# Nanobody variants against an Actinomycetes YCII-related domain-containing protein

Target sequence: MALFAVIWSYTTEASVKEAAHAEHLIFVKDAAARGVLQEAGAWADGAGALLVFQAVSEDALRSLLAEDPYVKQGVVVEQHIYQWNPVIGPLVGI

Starting nanobody (VHH) sequence: EVQLVESGGGLVQAGGSLRLSCAASGFTGGIYVATWYRQAPGKEREWVAAIISSGNTYYADSVKGRFTISRDNSKNTVYLQMNSLKPEDTAVYYCNVQIWITRTTWRGYWGQGTQVTVSS

A model of the two together, with the target as the first chain:
Amino acid sequence: MALFAVIWSYTTEASVKEAAHAEHLIFVKDAAARGVLQEAGAWADGAGALLVFQAVSEDALRSLLAEDPYVKQGVVVEQHIYQWNPVIGPLVGI
Amino acid sequence: EVQLVESGGGLVQAGGSLRLSCAASGFTGGIYVATWYRQAPGKEREWVAAIISSGNTYYADSVKGRFTISRDNSKNTVYLQMNSLKPEDTAVYYCNVQIWITRTTWRGYWGQGTQVTVSS
Repeated sequence: MALFAVIWSYTTEASVKEAAHAEHLIFVKDAAARGVLQEAGAWADGAGALLVFQAVSEDALRSLLAEDPYVKQGVVVEQHIYQWNPVIGPLVGI
Repeated sequence: EVQLVESGGGLVQAGGSLRLSCAASGFTGGIYVATWYRQAPGKEREWVAAIISSGNTYYADSVKGRFTISRDNSKNTVYLQMNSLKPEDTAVYYCNVQIWITRTTWRGYWGQGTQVTVSS
């Protein structure tokens, strides 16, 4: 198991985001309940998000993220993935 | 430089068919997710269909059973087969292709759009 930081930039097309929002919430709440999604939050301006995932590999995470309605429906316009090694805080060693 | 070229639009009678193409070039990474959108005059852009890296496909309710998204990885080309066309399908159709620009980053790119007009 490894931790990954995922950074999203969102479309400025508000209708695209609103159309996918309810399905996205179902997806991320399910991922959180399974312990796969550890943290998620939008930037203060709403233009993107930081998400923290736990997955067996980067390839496994890429396969999971392709199923997110925000990815499938083009709400996310740019995605960065970084394997992340927390050294301070509640996620150390998980 | 990444380039997307859409083609295959045109005028067709209701009940007819069209096949749209979106050819992507100018990159060495793979395509992650490819998506079709449409925008009718005076309306907001609407998601139509997606094909993800596994090959799974997803459709808006308004086009299910009539439209089929597909891709040819050897040509970096995404297709939308549109059957049983209705006047309500009249719109400019845009492709969006998510392309790996580094090992860890993909970015979405838009085509210029191709007009589809369905006459009654």

The site on the target, a YCII-related domain-containing protein, comprised a mostly helical surface from Glu58 to Gly74, a strand from Val76 to Ile81, and a patch around Ser15. The binder's CDR1 and CDR2 faced the helical surface, CDR3 paired with the strand, and framework residues reached the patch. Numbering is sequential along each chain and follows no antibody scheme.

All structures and effects of edits described here were computed, not measured. Each variant was compared with the parent sequence, the best design up to that point.

## 1. T105V

The predicted effect of T105V on affinity was strongly detrimental. Binder Thr105 had rested against target His80 and hydrogen-bonded to it, whereas the variant could not be placed reliably on the target. Valine has threonine's shape without its hydroxyl, so a side chain this small may have depended on that bond.

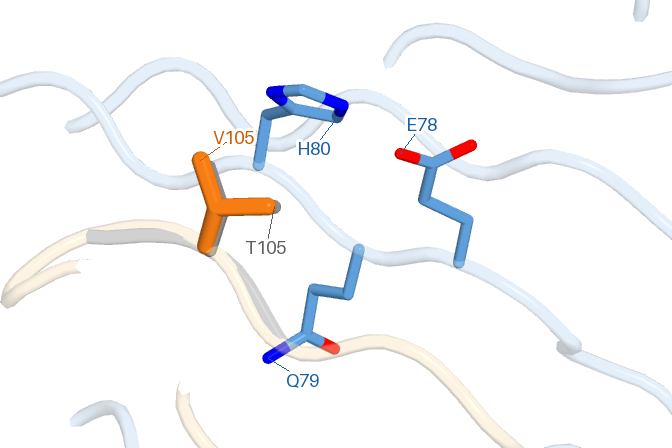
T105V beside target Glu78, Gln79 and His80, with the old side chain gray, the new one orange and target residues blue. In every panel, a dashed line is a polar contact in that particular model; the text counts only contacts that most of the models share.

## 2. T102S and T105I

Together, T102S and T105I were predicted to weaken binding greatly, and no dependable binding mode emerged. Binder Thr102 had made no steady target contact, while isoleucine at 105 removed the hydroxyl that bonded to target His80. Variant 1 made T105I the likelier cause, though neither edit was tested alone.

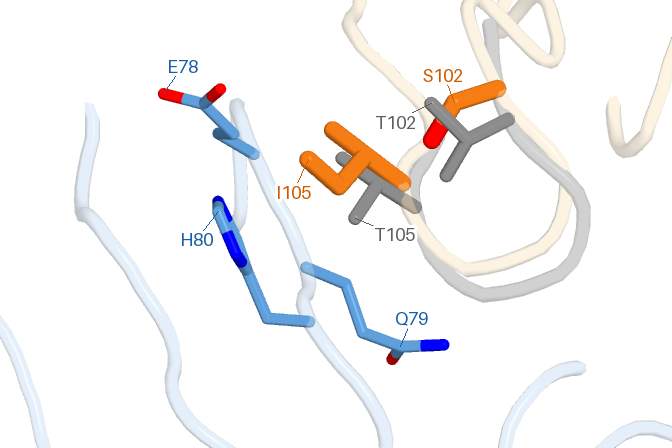
T105I and T102S, with target Glu78, Gln79 and His80.

## 3. T35A and T104S

When introduced into this binder, T35A and T104S improved predicted binding. Ala35, like threonine, only grazed target Lys72. Ser104 kept the backbone pairing with target Ile81, now also nestled against that residue, and added a hydrogen bond to target Glu58. Elsewhere, binder Arg45 gained a salt bridge to target Glu13, and binder Tyr37 lost contact with target Val16.

Unbranched serine may have oriented its hydroxyl more freely, but neither edit could be credited separately. Both were carried forward.

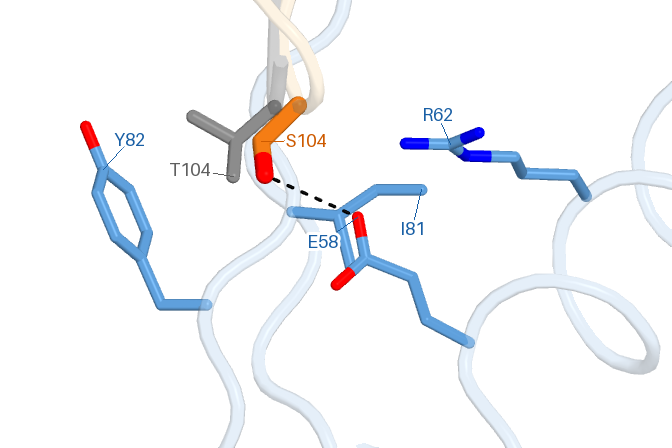
T104S, with target Glu58, Arg62, Ile81 and Tyr82.

## 4. R103G

R103G was classed as strongly affinity-reducing in the prediction, with no reliable complex. In the parent sequence, Arg103 bonded to target Arg62 through its own backbone, which glycine retains, so that contact did not explain the loss. Glycine may have made CDR3 too flexible.

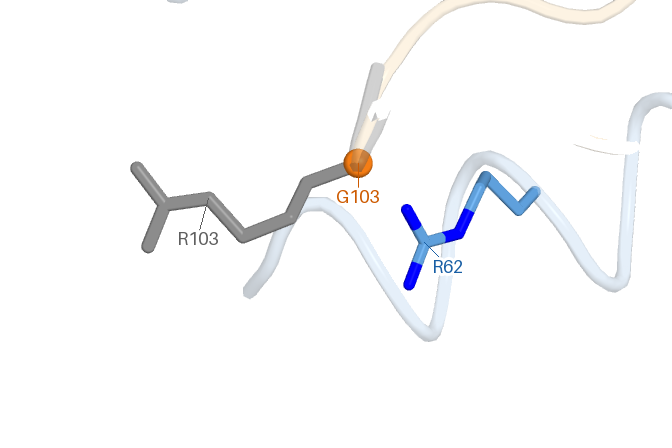
R103G, with target Arg62.

## 5. Y32M and S104F

The computed effect of Y32M with S104F on affinity was severely detrimental, and the binder's position became uncertain. Binder Tyr32 had hydrogen-bonded to the backbone of target Arg62 and Ala66, lying against both and against Val71. Methionine lacks that hydroxyl, and phenylalanine at 104 could not keep serine's bond to target Glu58. Either loss could have been responsible.

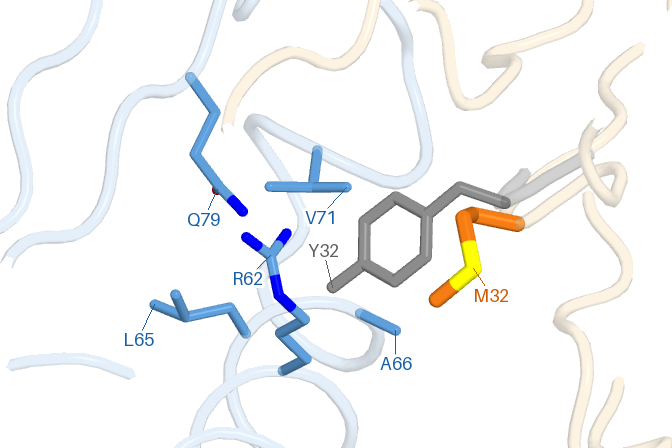
Y32M, with target Arg62, Leu65, Ala66, Val71 and Gln79.

## 6. V33L and Y58T

V33L and Y58T were expected to weaken binding sharply, and gave no credible bound structure. Binder Val33 had touched target Ala66, while binder Tyr58 had bonded to target Glu67 and leaned on Lys72. Leucine may have crowded the helix, and threonine was probably too short to replace tyrosine, but the effects were not separated.

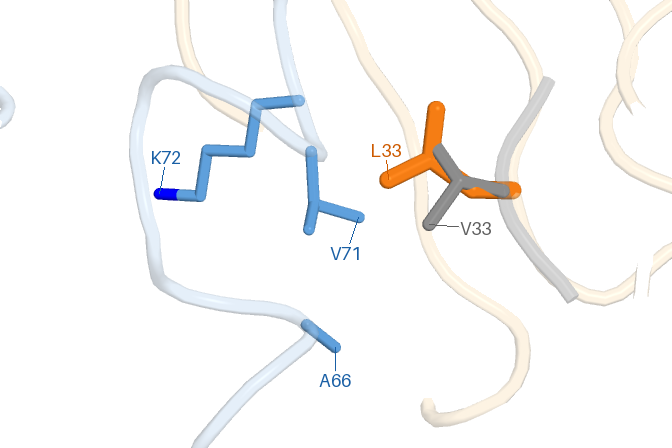
V33L, with target Ala66, Val71 and Lys72.

## 7. Y58H

Introduced into the parent sequence, Y58H had no clear effect on predicted binding. His58 still lay against target Lys72 and now hydrogen-bonded to it, while binder Asn56 took over the bond to target Glu67. These exchanges seemed to balance out, and the edit was not kept.

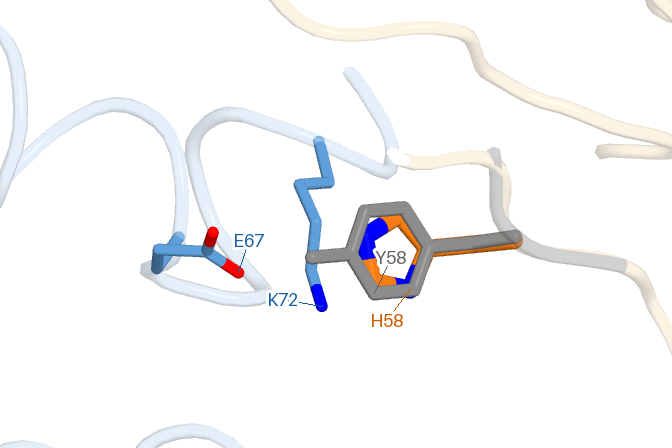
Y58H, with target Glu67 and Lys72.

## 8. Y32D and V33G

The variant with Y32D and V33G was predicted to be affinity-reducing. Neither new residue contacted the target steadily, so their hold on target Arg62, Ala66 and Val71 disappeared, probably because both were too short.

Binder Tyr37 and Ala50 gained packing, but binder Arg45 lost its salt bridge, Trp47 its bond to target Lys72, and Trp106 its contact with target Val77.

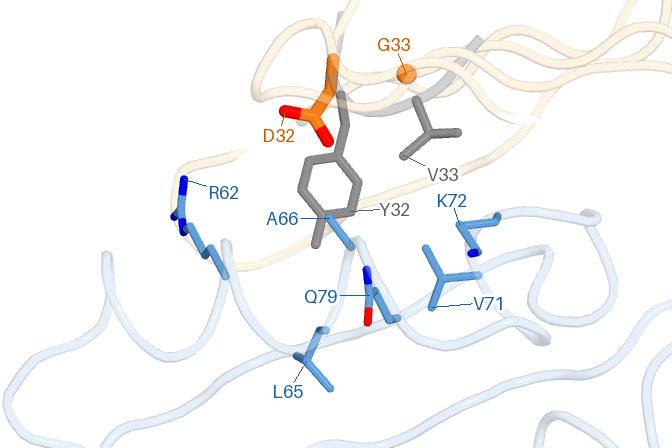
Y32D and V33G, with target Arg62, Leu65, Ala66, Val71, Lys72 and Gln79.

## 9. T105F

The predicted effect of T105F on affinity was beneficial. Phe105 gave up the hydrogen bond to target His80 but lay across both His80 and Glu78, whose side chains project from the same face of the strand. Binder Tyr37, Ala50 and Arg107 also gained packing against target Gln73, Lys72 and Glu78, respectively.

A broad aromatic ring probably covered enough surface to repay the lost bond, as valine and isoleucine apparently could not. T105F joined the parent sequence.

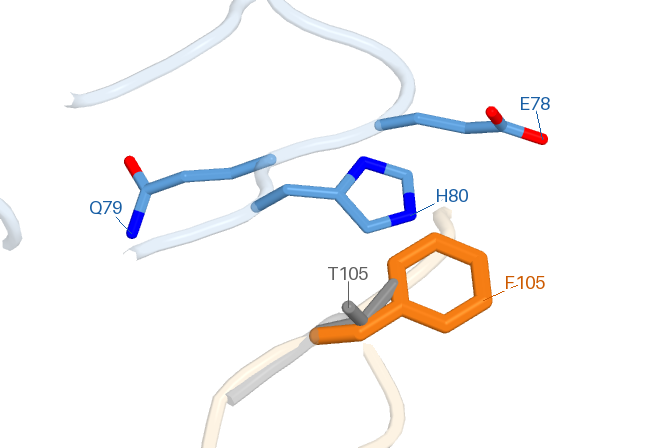
T105F, with target Glu78, Gln79 and His80.

## 10. V33Y

V33Y greatly weakened modelled binding and left the complex unresolved. The compact binder Val33 had sat against target Ala66, and the space beside that helix was probably too tight for tyrosine.

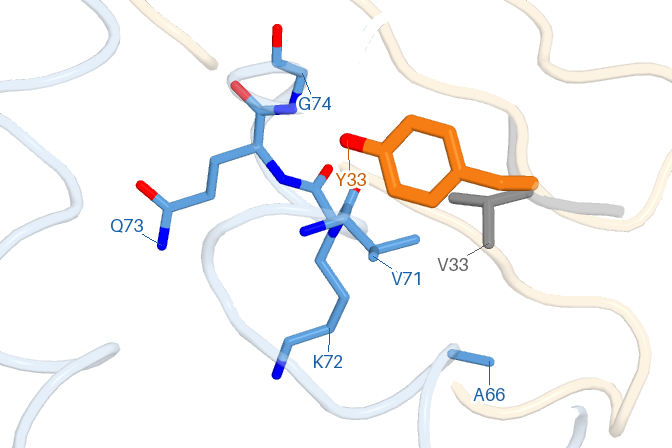
V33Y laid onto the parent's pose, with target Ala66, Val71, Lys72, Gln73 and Gly74.

## 11. V33L and G108Y

When introduced together, V33L and G108Y severely impaired predicted binding, with no trustworthy placement of the binder. Val33 had contacted target Ala66, and Gly108 had paired backbone to backbone with target Val77. A large side chain at 108 could have obstructed that pairing, but V33L was also present in variant 6 and remained a possible cause.

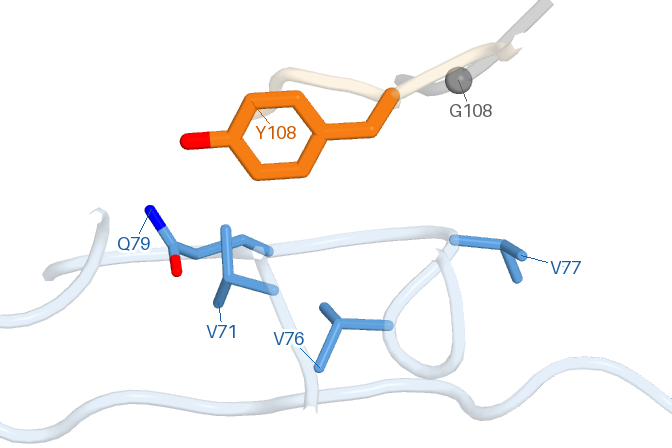
G108Y, with target Val71, Val76, Val77 and Gln79.

## 12. Y58V

The prediction classed Y58V as affinity-reducing. Val58 still touched target Lys72 but lost the hydrogen bond to target Glu67. Given that histidine was tolerated, this position appeared to favor a ring with a polar group over a small nonpolar side chain.

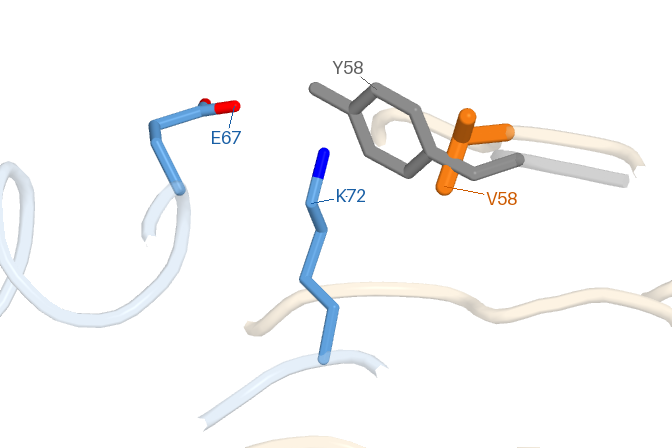
Y58V, with target Glu67 and Lys72.

## 13. R107M

The expected effect of R107M on affinity was detrimental. Methionine preserved arginine's packing against target Glu78 but could not form its salt bridge, which suggested that the positive charge itself contributed.

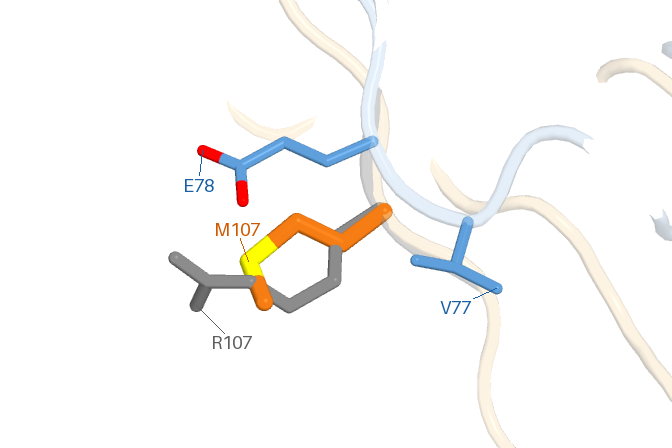
R107M, with target Val77 and Glu78.

## 14. A35I

A35I was predicted to strengthen binding. Binder Ala35 had scarcely reached target Lys72, whereas isoleucine settled against both Lys72 and Gln73. Binder Tyr37 regained contact with target Val16 and lost a hydrogen bond to the backbone of target Gly74.

The larger side chain probably filled a gap beside the nonpolar stems of the lysine and glutamine. A35I was carried forward.

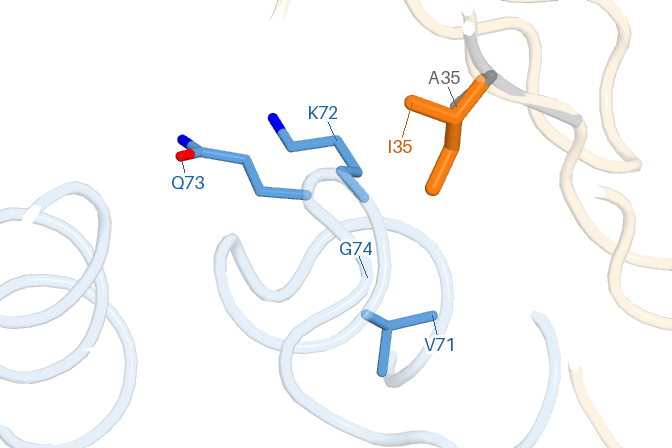
A35I, with target Val71, Lys72, Gln73 and Gly74.

## 15. R103W

Placed in this binder, R103W greatly impaired computed binding, and no convincing complex formed. The backbone bond from Arg103 to target Arg62 again offered no direct explanation. Since glycine and tryptophan both fared badly, arginine may have supported the loop's shape or complemented target Glu58, its salt-bridge partner in the starting design.

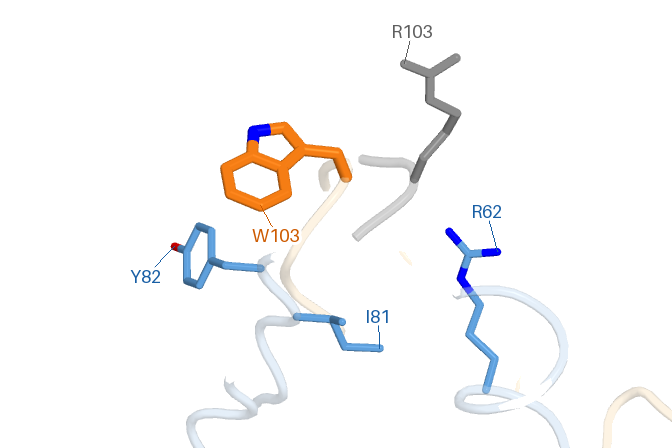
R103W laid onto the parent's pose, with target Arg62, Ile81 and Tyr82.

## 16. Y32S

Y32S was predicted to be strongly affinity-reducing. Ser32 kept none of tyrosine's packing or hydrogen bonding with target Arg62 and Ala66, and binder Glu44 no longer rested against target Ser15. A hydroxyl alone seemed insufficient without the ring that carried it to the target backbone.

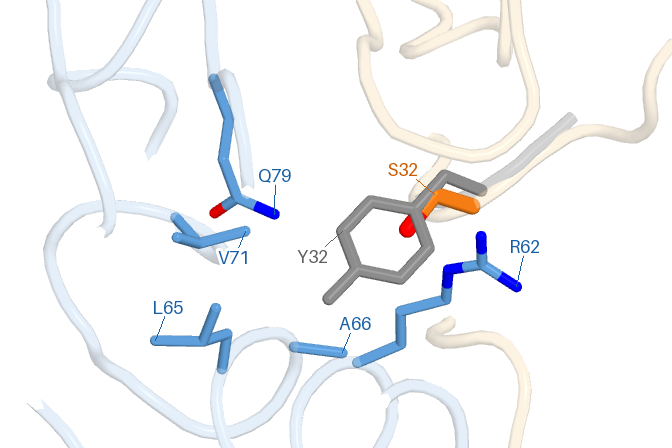
Y32S, with target Arg62, Leu65, Ala66, Val71 and Gln79.

## 17. F105N

The modelled effect of F105N on affinity was highly detrimental, and the binding mode became unclear. Small, polar asparagine probably could not replace the ring that had covered target Glu78 and His80.

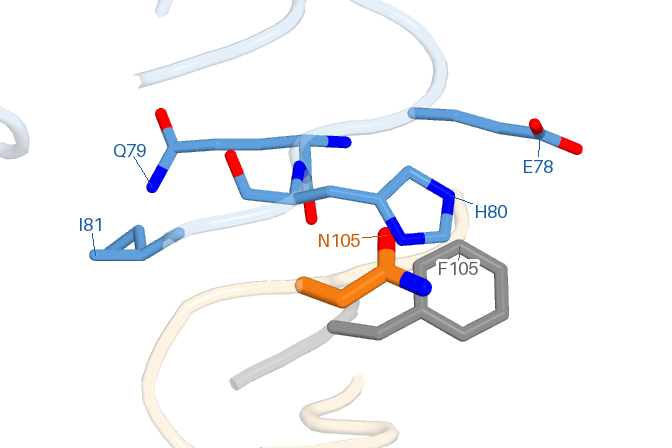
F105N laid onto the parent's pose, with target Glu78, Gln79, His80 and Ile81.

## 18. F105T

F105T was expected to weaken binding greatly. The reversion removed the ring lying over target Glu78 and His80 and yielded no reliable structure of the complex. This agreed with variant 9, but earlier designs had docked with Thr105, and the contacts did not explain so large a loss.

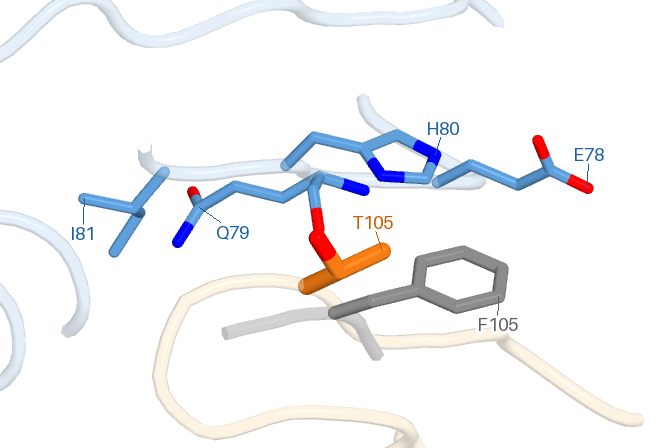
F105T laid onto the parent's pose, with target Glu78, Gln79, His80 and Ile81.

## 19. S104E

When introduced into the parent sequence, S104E severely impaired predicted binding and left the binder without a settled position. Ser104 had fitted against target Ile81 and bonded to target Glu58. Glutamate probably crowded that space and brought two negative charges together.

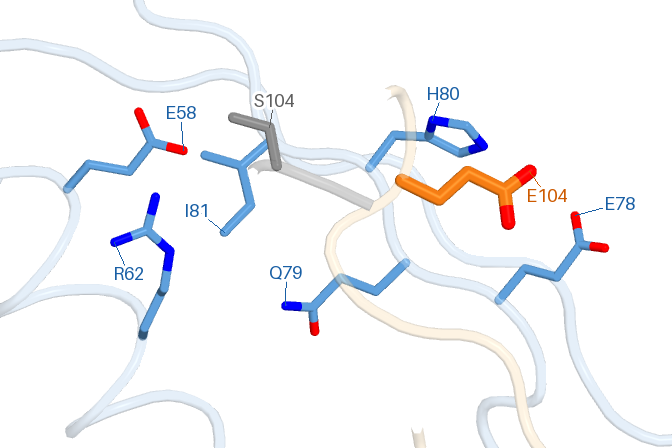
S104E laid onto the parent's pose, with target Glu58, Arg62, Glu78, Gln79, His80 and Ile81.

## The final design and what the target favors

Variant 14 was the best design overall: EVQLVESGGGLVQAGGSLRLSCAASGFTGGIYVAIWYRQAPGKEREWVAAIISSGNTYYADSVKGRFTISRDNSKNTVYLQMNSLKPEDTAVYYCNVQIWITRSFWRGYWGQGTQVTVSS

It differed from the start by T35I, T104S and T105F, and was predicted to bind far better, with a confidently modelled interface.

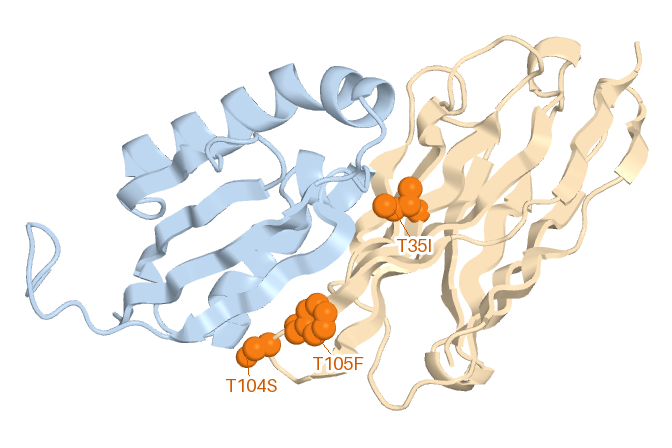
The final complex, with the target pale blue, the binder pale orange and side chains that differ from the start as orange spheres.

Along the target strand, the predictions favored backbone pairing through binder positions 104, 106 and 108. They preferred a small hydrogen-bond donor at 104 beside target Glu58, an aromatic ring at 105 over target Glu78 and His80, and a positive charge at 107 for Glu78. Binder Trp106 covered target Val71, Val76 and Val77 but was never varied.

On the helical surface, they favored tyrosine at binder position 32, compact valine at 33, a larger aliphatic side chain at 35, and a hydrogen-bonding ring, tyrosine or histidine, at 58. Framework residues Tyr37, Glu44, Arg45 and Trp47 extended the interface and were not edited.

The predictions disfavored short side chains at 32 and 58, bulk at 33, glycine or tryptophan at 103, glutamate at 104, small replacements for the ring at 105, and loss of charge at 107. Aromatic residues at 104 and 108 also appeared in much poorer variants, though only alongside other edits.